The target is an AMMECR1 domain-containing protein from Planctomycetota, and the sequence considered here may represent a single domain of it.

Target sequence: MTPRFDFDERARRHLLRVAREAIEAEVRGRLMPALSAGEFEYPNHGVFVTLRCGERLRGCIGTFHPDGELISTIRHIAAEATHDSRFTGAPLGPGDLPTLRIELSLLSPLTPIRDASEIVIGRHGVHVAIGGRRGCFLPSVATEHGWDAPTFLSVCCAEKIGVSPDAWQGPNAVVSVFEIEKIEE

The site is largely helical, with adjoining loops and strands, and is approached by a 68-residue minibinder.

Starting binder sequence: RKGIFVLFIFGETIQIPFDEKTEKKAREIARKLVEEAAKEADSVRVFETKDNRVLIFVLREEDRGLFY

This is the structural model for those sequences.
Amino acid sequence: MTPRFDFDERARRHLLRVAREAIEAEVRGRLMPALSAGEFEYPNHGVFVTLRCGERLRGCIGTFHPDGELISTIRHIAAEATHDSRFTGAPLGPGDLPTLRIELSLLSPLTPIRDASEIVIGRHGVHVAIGGRRGCFLPSVATEHGWDAPTFLSVCCAEKIGVSPDAWQGPNAVVSVFEIEKIEE
Amino acid sequence: RKGIFVLFIFGETIQIPFDEKTEKKAREIARKLVEEAAKEADSVRVFETKDNRVLIFVLREEDRGLFY
Repeated sequence: MTPRFDFDERARRHLLRVAREAIEAEVRGRLMPALSAGEFEYPNHGVFVTLRCGERLRGCIGTFHPDGELISTIRHIAAEATHDSRFTGAPLGPGDLPTLRIELSLLSPLTPIRDASEIVIGRHGVHVAIGGRRGCFLPSVATEHGWDAPTFLSVCCAEKIGVSPDAWQGPNAVVSVFEIEKIEE
Repeated sequence: RKGIFVLFIFGETIQIPFDEKTEKKAREIARKLVEEAAKEADSVRVFETKDNRVLIFVLREEDRGLFY
């Protein structure tokens, strides 16, 4: 069984519209529009929403553990991405909306691994849990930086979790991989 | 013995692999890059891992959160 997803073009446009409407309502300070699944029945997925203006990242927020239907998760996460704390000094405004592009990443379940050699750079994202703390990277982060798997995990520990770069090797660490399906404007 | 310097300077990664023969040169290259960048940095952090990776983060406040 492959971890890939099968969304036809109508489903992709629908999911992107749910995200776009949530973002526009949030940025303009309006009420969220009502959700309608229409003819679609979606399987549930973790979701990340990535917002860019041109090549500049403006937000990337997500969840591995959705608490509802897919479109409700997308609406919530898309709105949260407009408030990504990394960009509060230059928040999105209505003037940004024409150049804003939305990328949805739908996630496979997390698969725990025993060894960094199980990580396929470019295919896998990583999720590291150490006690009650967690961090993750989407697959593209490693390829964008040219990292190998141990570096991918070590940077995740140091920069996303704020612990020792060796912590993923420790007895309290749970390292998992996942794959994504991108749906982009 | 093999190793690598992984420099994260203002959101860009520079990797300098080395072995026993090249370690001194690699360390000097890394040092020069970090010293120059440090003039504009808000923080410099250095980590050495058990498997001989040297991670050096040279960051500005505006560069926080560049890894997503």

At the outset, the binder's strands lie across a stretch of the target that includes His145, Trp147, Val155, Glu159 and Pro165, while its C-terminal loop reaches the target's Cys60, Arg86 and Phe137. All structures and outcomes are computed rather than measured, each effect coming from a comparison of predicted interfaces. Every substitution is made in the binder.

## Step 1: Position 13

The predicted effect of alanine in place of Thr13, judged against the starting design, is a reduction in binding. Threonine, on the second strand, hydrogen-bonds to the target's His145 and Trp147. Alanine still rests against His145 but makes neither bond, which suggests that the hydroxyl matters. Threonine stays.

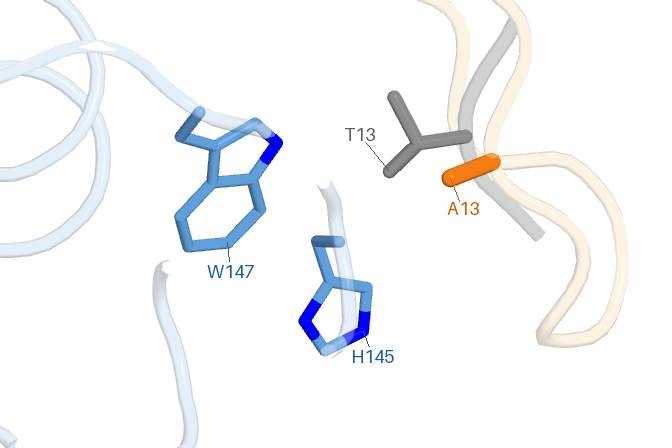
Alanine (orange) in place of the binder's Thr13 (gray), with target residues His145 and Trp147 (blue). In every panel, a dashed line is a polar contact in that particular model; the description keeps to bonds found in a majority of the models.

## Step 2: Positions 13, 59 and 65

With leucine in place of Thr13, tyrosine in place of Leu59 and proline in place of Gly65, predicted binding moves sharply downward. Previously, Thr13 bonded to the target's His145 and Trp147, Leu59 grazed its Glu159, and the Gly65 backbone bonded to its Arg86. The variant cannot be placed reliably on the target, so new contacts cannot explain the loss. No single substitution can be blamed, and none is kept.

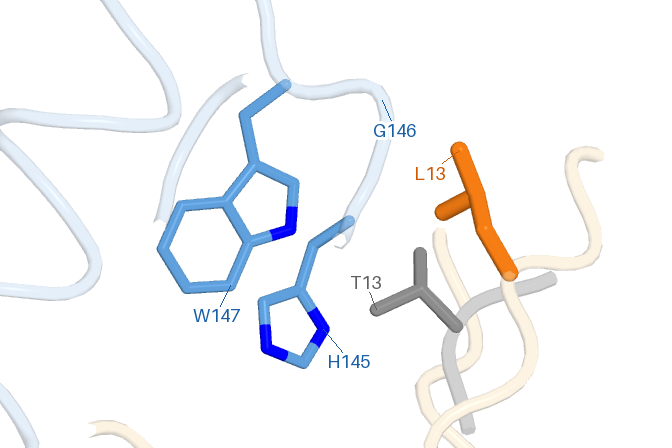
Leucine in place of Thr13, with target residues His145, Gly146 and Trp147.

## Step 3: Position 8

All told, the variant with leucine in place of Phe8 is predicted to bind more strongly. Phenylalanine, on the first strand, lies against the target's Trp147 and Val155, whereas leucine touches only Trp147. The contacts do not explain the gain, although a smaller hydrophobic side chain may fit more easily beside the bulky indole. Leu8 is carried forward.

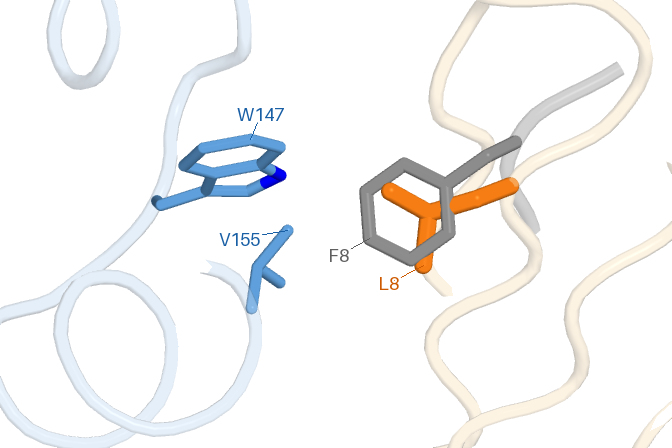
Leucine in place of Phe8, with target residues Trp147 and Val155.

## Step 4: Glutamate at position 15

The computed effect of glutamate in place of Gln15, judged against the best design so far, is a large reduction in binding. Glutamine, on the second strand, hydrogen-bonds to the backbone of the target's Gly146. Glutamate has a similar shape but is charged and lacks the amide's hydrogen-bond donor. That may be the cause, but the variant's placement is too uncertain to tell. Glutamine stays.

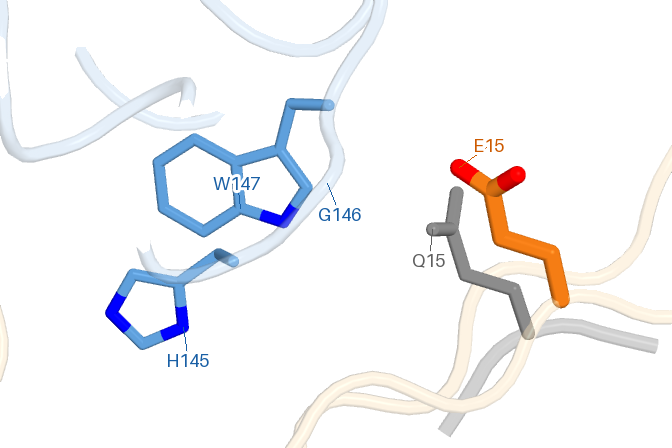
Glutamate in place of Gln15, with target residues His145, Gly146 and Trp147.

## Step 5: Arginine at position 15

Arginine in place of Gln15 sends predicted binding steeply downward. The bond to the target's Gly146 backbone survives, but the binder's Val6 and Arg53 lose contact with target Thr151, and its Gly65 no longer bonds to target Arg86. The longer, charged side chain may keep the local bond only by shifting the binder. It is discarded.

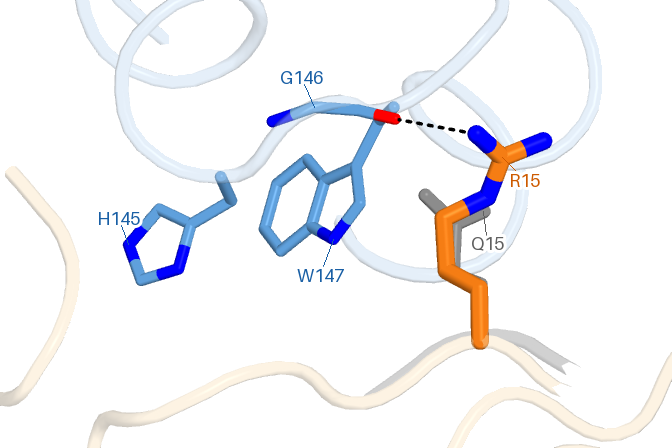
Arginine in place of Gln15, with target residues His145, Gly146 and Trp147.

## Step 6: Phenylalanine at position 15

Overall, the variant with phenylalanine in place of Gln15 is expected to bind far more weakly. The ring lies against the target's Gly146 and Trp147 without the hydrogen bond. The binder's Thr13 gains packing against target Trp147, while its Val6 leaves target Thr151. Together, the three replacements suggest a need for a neutral, polar side chain of moderate size, and Gln15 is retained.

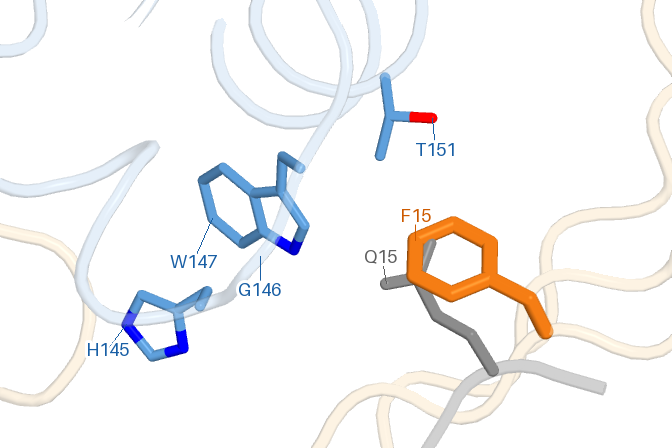
Phenylalanine in place of Gln15, with target residues His145, Gly146, Trp147 and Thr151.

## Step 7: Arginine at position 50

The modelled effect of arginine in place of Lys50 on binding is essentially neutral. Either residue at this loop position touches the target's Asp166 and bonds to it through the binder's backbone. Arginine adds a salt bridge to the same aspartate, with no evident benefit, so lysine remains.

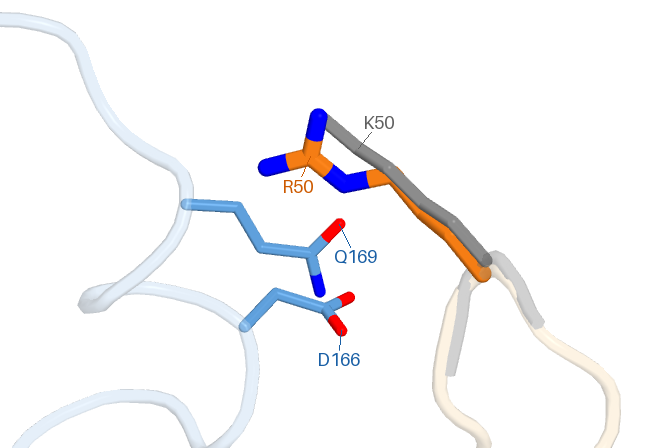
Arginine in place of Lys50, with target residues Asp166 and Gln169.

## Step 8: Position 47

With methionine in place of Phe47, predicted binding moves upward. Before the substitution, this third-strand residue contacts only the target's Pro165, whereas methionine reaches Ala158 as well. A flexible chain plausibly follows these small nonpolar residues better than a rigid ring. The gain comes despite the loss of the bond between binder Gly65 and target Arg86, and Met47 is carried forward.

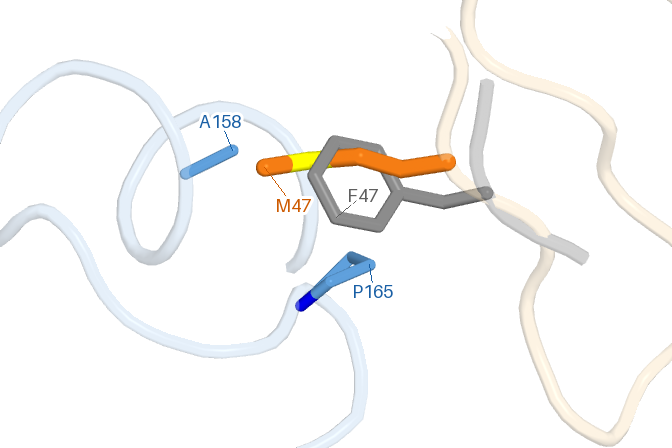
Methionine in place of Phe47, with target residues Ala158 and Pro165.

## Step 9: Glutamate at position 50

All told, the variant with glutamate in place of Lys50 is predicted to bind about as well as the best design so far. The backbone bond and packing with the target's Asp166 persist, although two negative charges now sit close together. Since lysine, arginine and glutamate fare alike, the shared contacts probably matter more than charge. Lysine is kept.

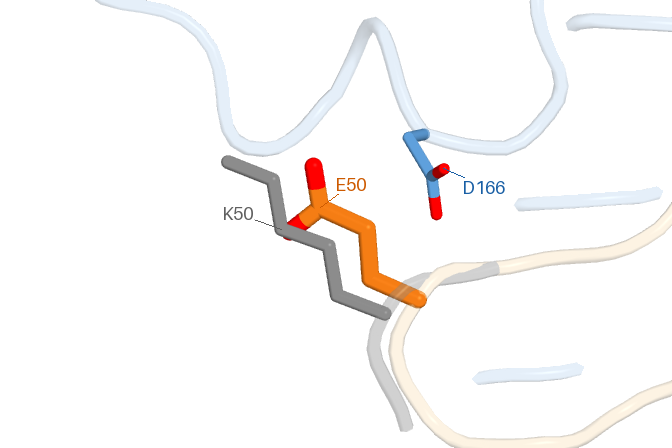
Glutamate in place of Lys50, with target residue Asp166.

## Step 10: Position 35

The effect of leucine in place of Glu35 on predicted binding is roughly neutral. The position lies on the binder's first helix, and neither residue makes a lasting contact with the target, which is consistent with the result. The substitution is not adopted at this step.

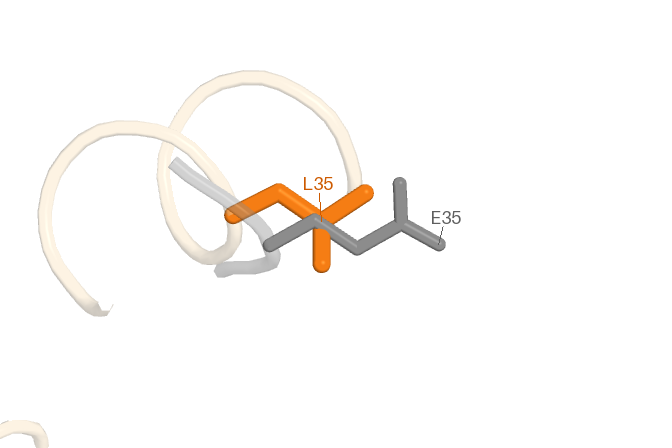
Leucine in place of Glu35, with no target residue near enough to be drawn.

## Step 11: Positions 35, 59 and 68

With leucine in place of Glu35, aspartate in place of Leu59 and glutamine in place of Tyr68, predicted binding rises. At the binder's C-terminus, tyrosine touches only the target's Cys60, whereas the slimmer glutamine also reaches Leu138. The binder's Leu8 gains contact with target Val155. Leu35 still has no steady contact, and Asp59, on the fourth strand, puts a like charge near target Glu159, which leucine only brushed.

The added packing is a plausible source of the gain, but only position 35 has been tested alone, so credit cannot be assigned. All three substitutions are carried forward.

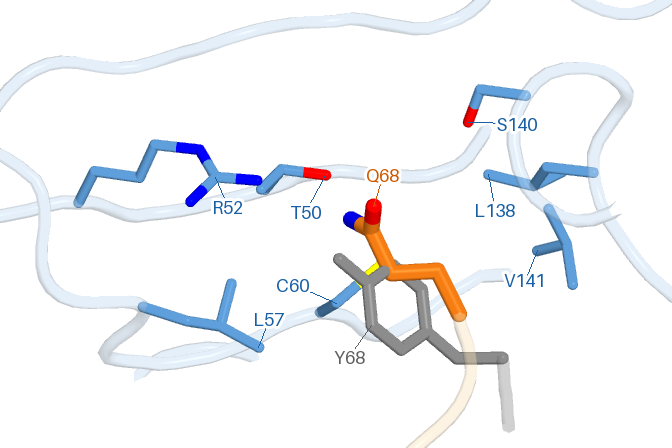
Glutamine in place of Tyr68, with target residues including Arg52, Cys60 and Leu138.

## Step 12: Position 67

On balance, the variant with leucine in place of Phe67 is expected to bind much as before. Leucine preserves this loop position's packing against the target's Phe137, His145, Trp147 and Glu159, and adds a backbone hydrogen bond to its Lys160. An aromatic ring thus seems dispensable if a hydrophobic side chain reaches the same partners. Phenylalanine stays.

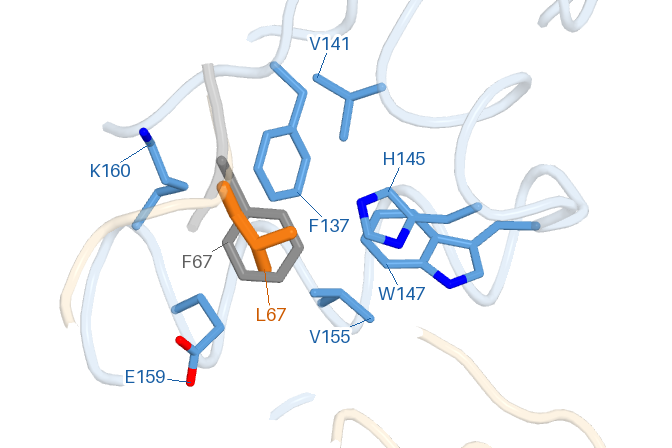
Leucine in place of Phe67, with target residues including Phe137, His145, Trp147, Glu159 and Lys160.

## Step 13: Positions 13, 55 and 67

The joint effect of serine in place of Thr13, tyrosine in place of Leu55 and valine in place of Phe67 is a large reduction in predicted binding. Serine keeps the hydrogen bond to the target's Trp147 but loses that to His145. Tyrosine, on the fourth strand, extends leucine's contacts with target Ser154 and Pro165 to Thr151 and Val155, and bonds to Ser154. Valine loses target Trp147 and Glu159 and only skims neighbours such as Phe137.

Elsewhere, the binder's Met47 leaves target Ala158, and packing against target Asp166 passes from the binder's Lys50 to its Thr49. Valine may be too short, or tyrosine may displace its neighbours, but neither effect can be separated from that of serine. None is kept.

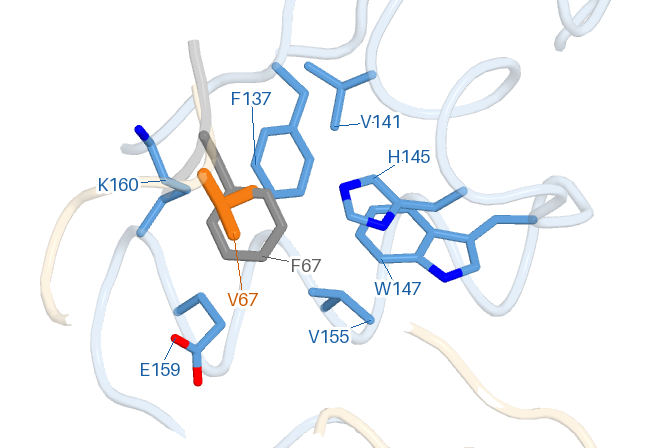
Valine in place of Phe67, with target residues including Phe137, Val141, His145, Trp147 and Lys160.

## Step 14: Positions 8, 47 and 68

With methionine in place of Leu8, phenylalanine in place of Met47 and tyrosine in place of Gln68, predicted binding moves downward. Positions 8 and 47 keep their partners, and the binder's Phe57 gains contact with target Val155. Tyrosine retains the target's Cys60 and trades its Leu138 for its Leu57 and a hydrogen bond to its Arg52. These contacts do not readily explain the decline, although it agrees with the earlier preference for Met47. The variant is dropped.

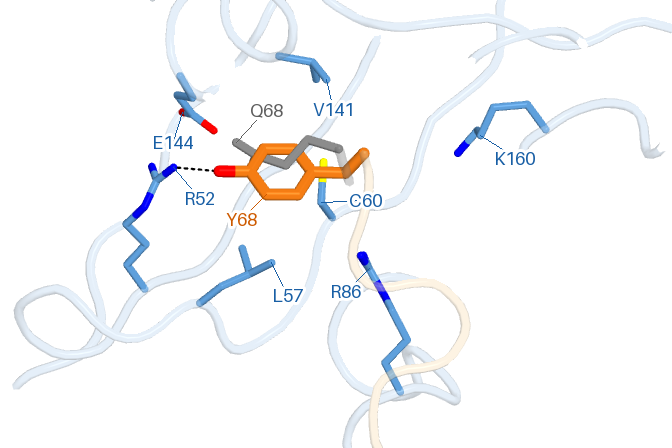
Tyrosine in place of Gln68, with target residues including Arg52, Leu57 and Cys60.

## Step 15: Positions 47, 65 and 68

All told, the variant with phenylalanine in place of Met47, serine in place of Gly65 and tyrosine in place of Gln68 is predicted to bind more weakly. Phenylalanine loses the target's Ala158, and the binder's Thr49 leaves target Pro165. Serine keeps the backbone bond to target Arg86 and adds packing there, while tyrosine repeats its contacts from the previous step. The two reversions shared by these steps are likely contributors, though neither is isolated here. Nothing is carried forward.

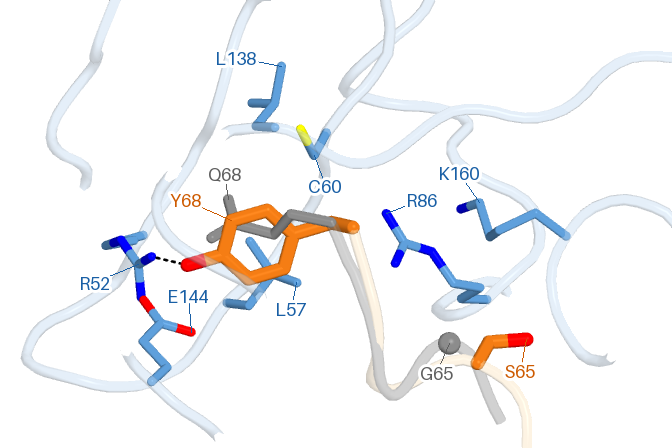
Tyrosine in place of Gln68 and serine in place of Gly65, with target residues including Arg52, Cys60, Arg86 and Leu138.

## Step 16: Position 49

The computed effect of histidine in place of Thr49, judged against the best design so far, is a large reduction in binding. Histidine keeps this third-strand position against the target's Pro165 and adds packing and a hydrogen bond with Asp166. However, the binder's Lys50 loses its hold on that aspartate, and its Leu55 leaves target Pro165. The larger side chain appears to gain contacts at its neighbours' expense, and threonine stays.

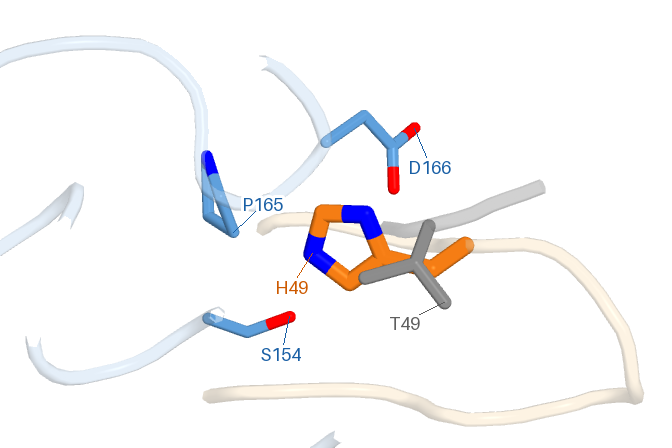
Histidine in place of Thr49, with target residues Ser154, Pro165 and Asp166.

## The resulting design

The best design overall comes from step 11 and is predicted to bind far more strongly than the starting design, with a confidently modelled interface. It differs from the start by carrying Leu8, Leu35, Met47, Asp59 and Gln68.

Final binder sequence: RKGIFVLLIFGETIQIPFDEKTEKKAREIARKLVLEAAKEADSVRVMETKDNRVLIFVDREEDRGLFQ

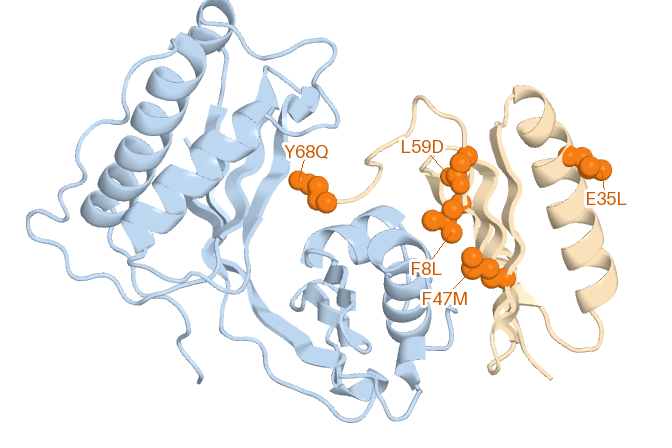
The whole final complex, with the target in pale blue, the binder in pale orange and the side chains that differ from the start as orange spheres.

## What the target asks of a binder

The predictions favor well-fitted hydrophobic side chains: leucine at binder position 8 against the target's Trp147 and Val155, methionine at 47 against its Ala158 and Pro165, and phenylalanine or leucine at 67 against its Phe137 and Trp147. Beside these, they favor threonine at 13 and glutamine at 15, whose neutral polar groups hydrogen-bond to the target from His145 to Trp147. Glutamine at 68 is supported only in combination with other substitutions. The binder's Arg45 and Arg53 form salt bridges with target Glu159 and Asp148, respectively, although neither position is varied.

The predictions tolerate either charge at binder position 50, and glutamate or leucine at 35. They argue against removing the hydroxyl at 13, placing a charged or aromatic residue at 15, restoring phenylalanine at 8 or 47, and introducing histidine at 49, where new contacts appear to cost more than they contribute.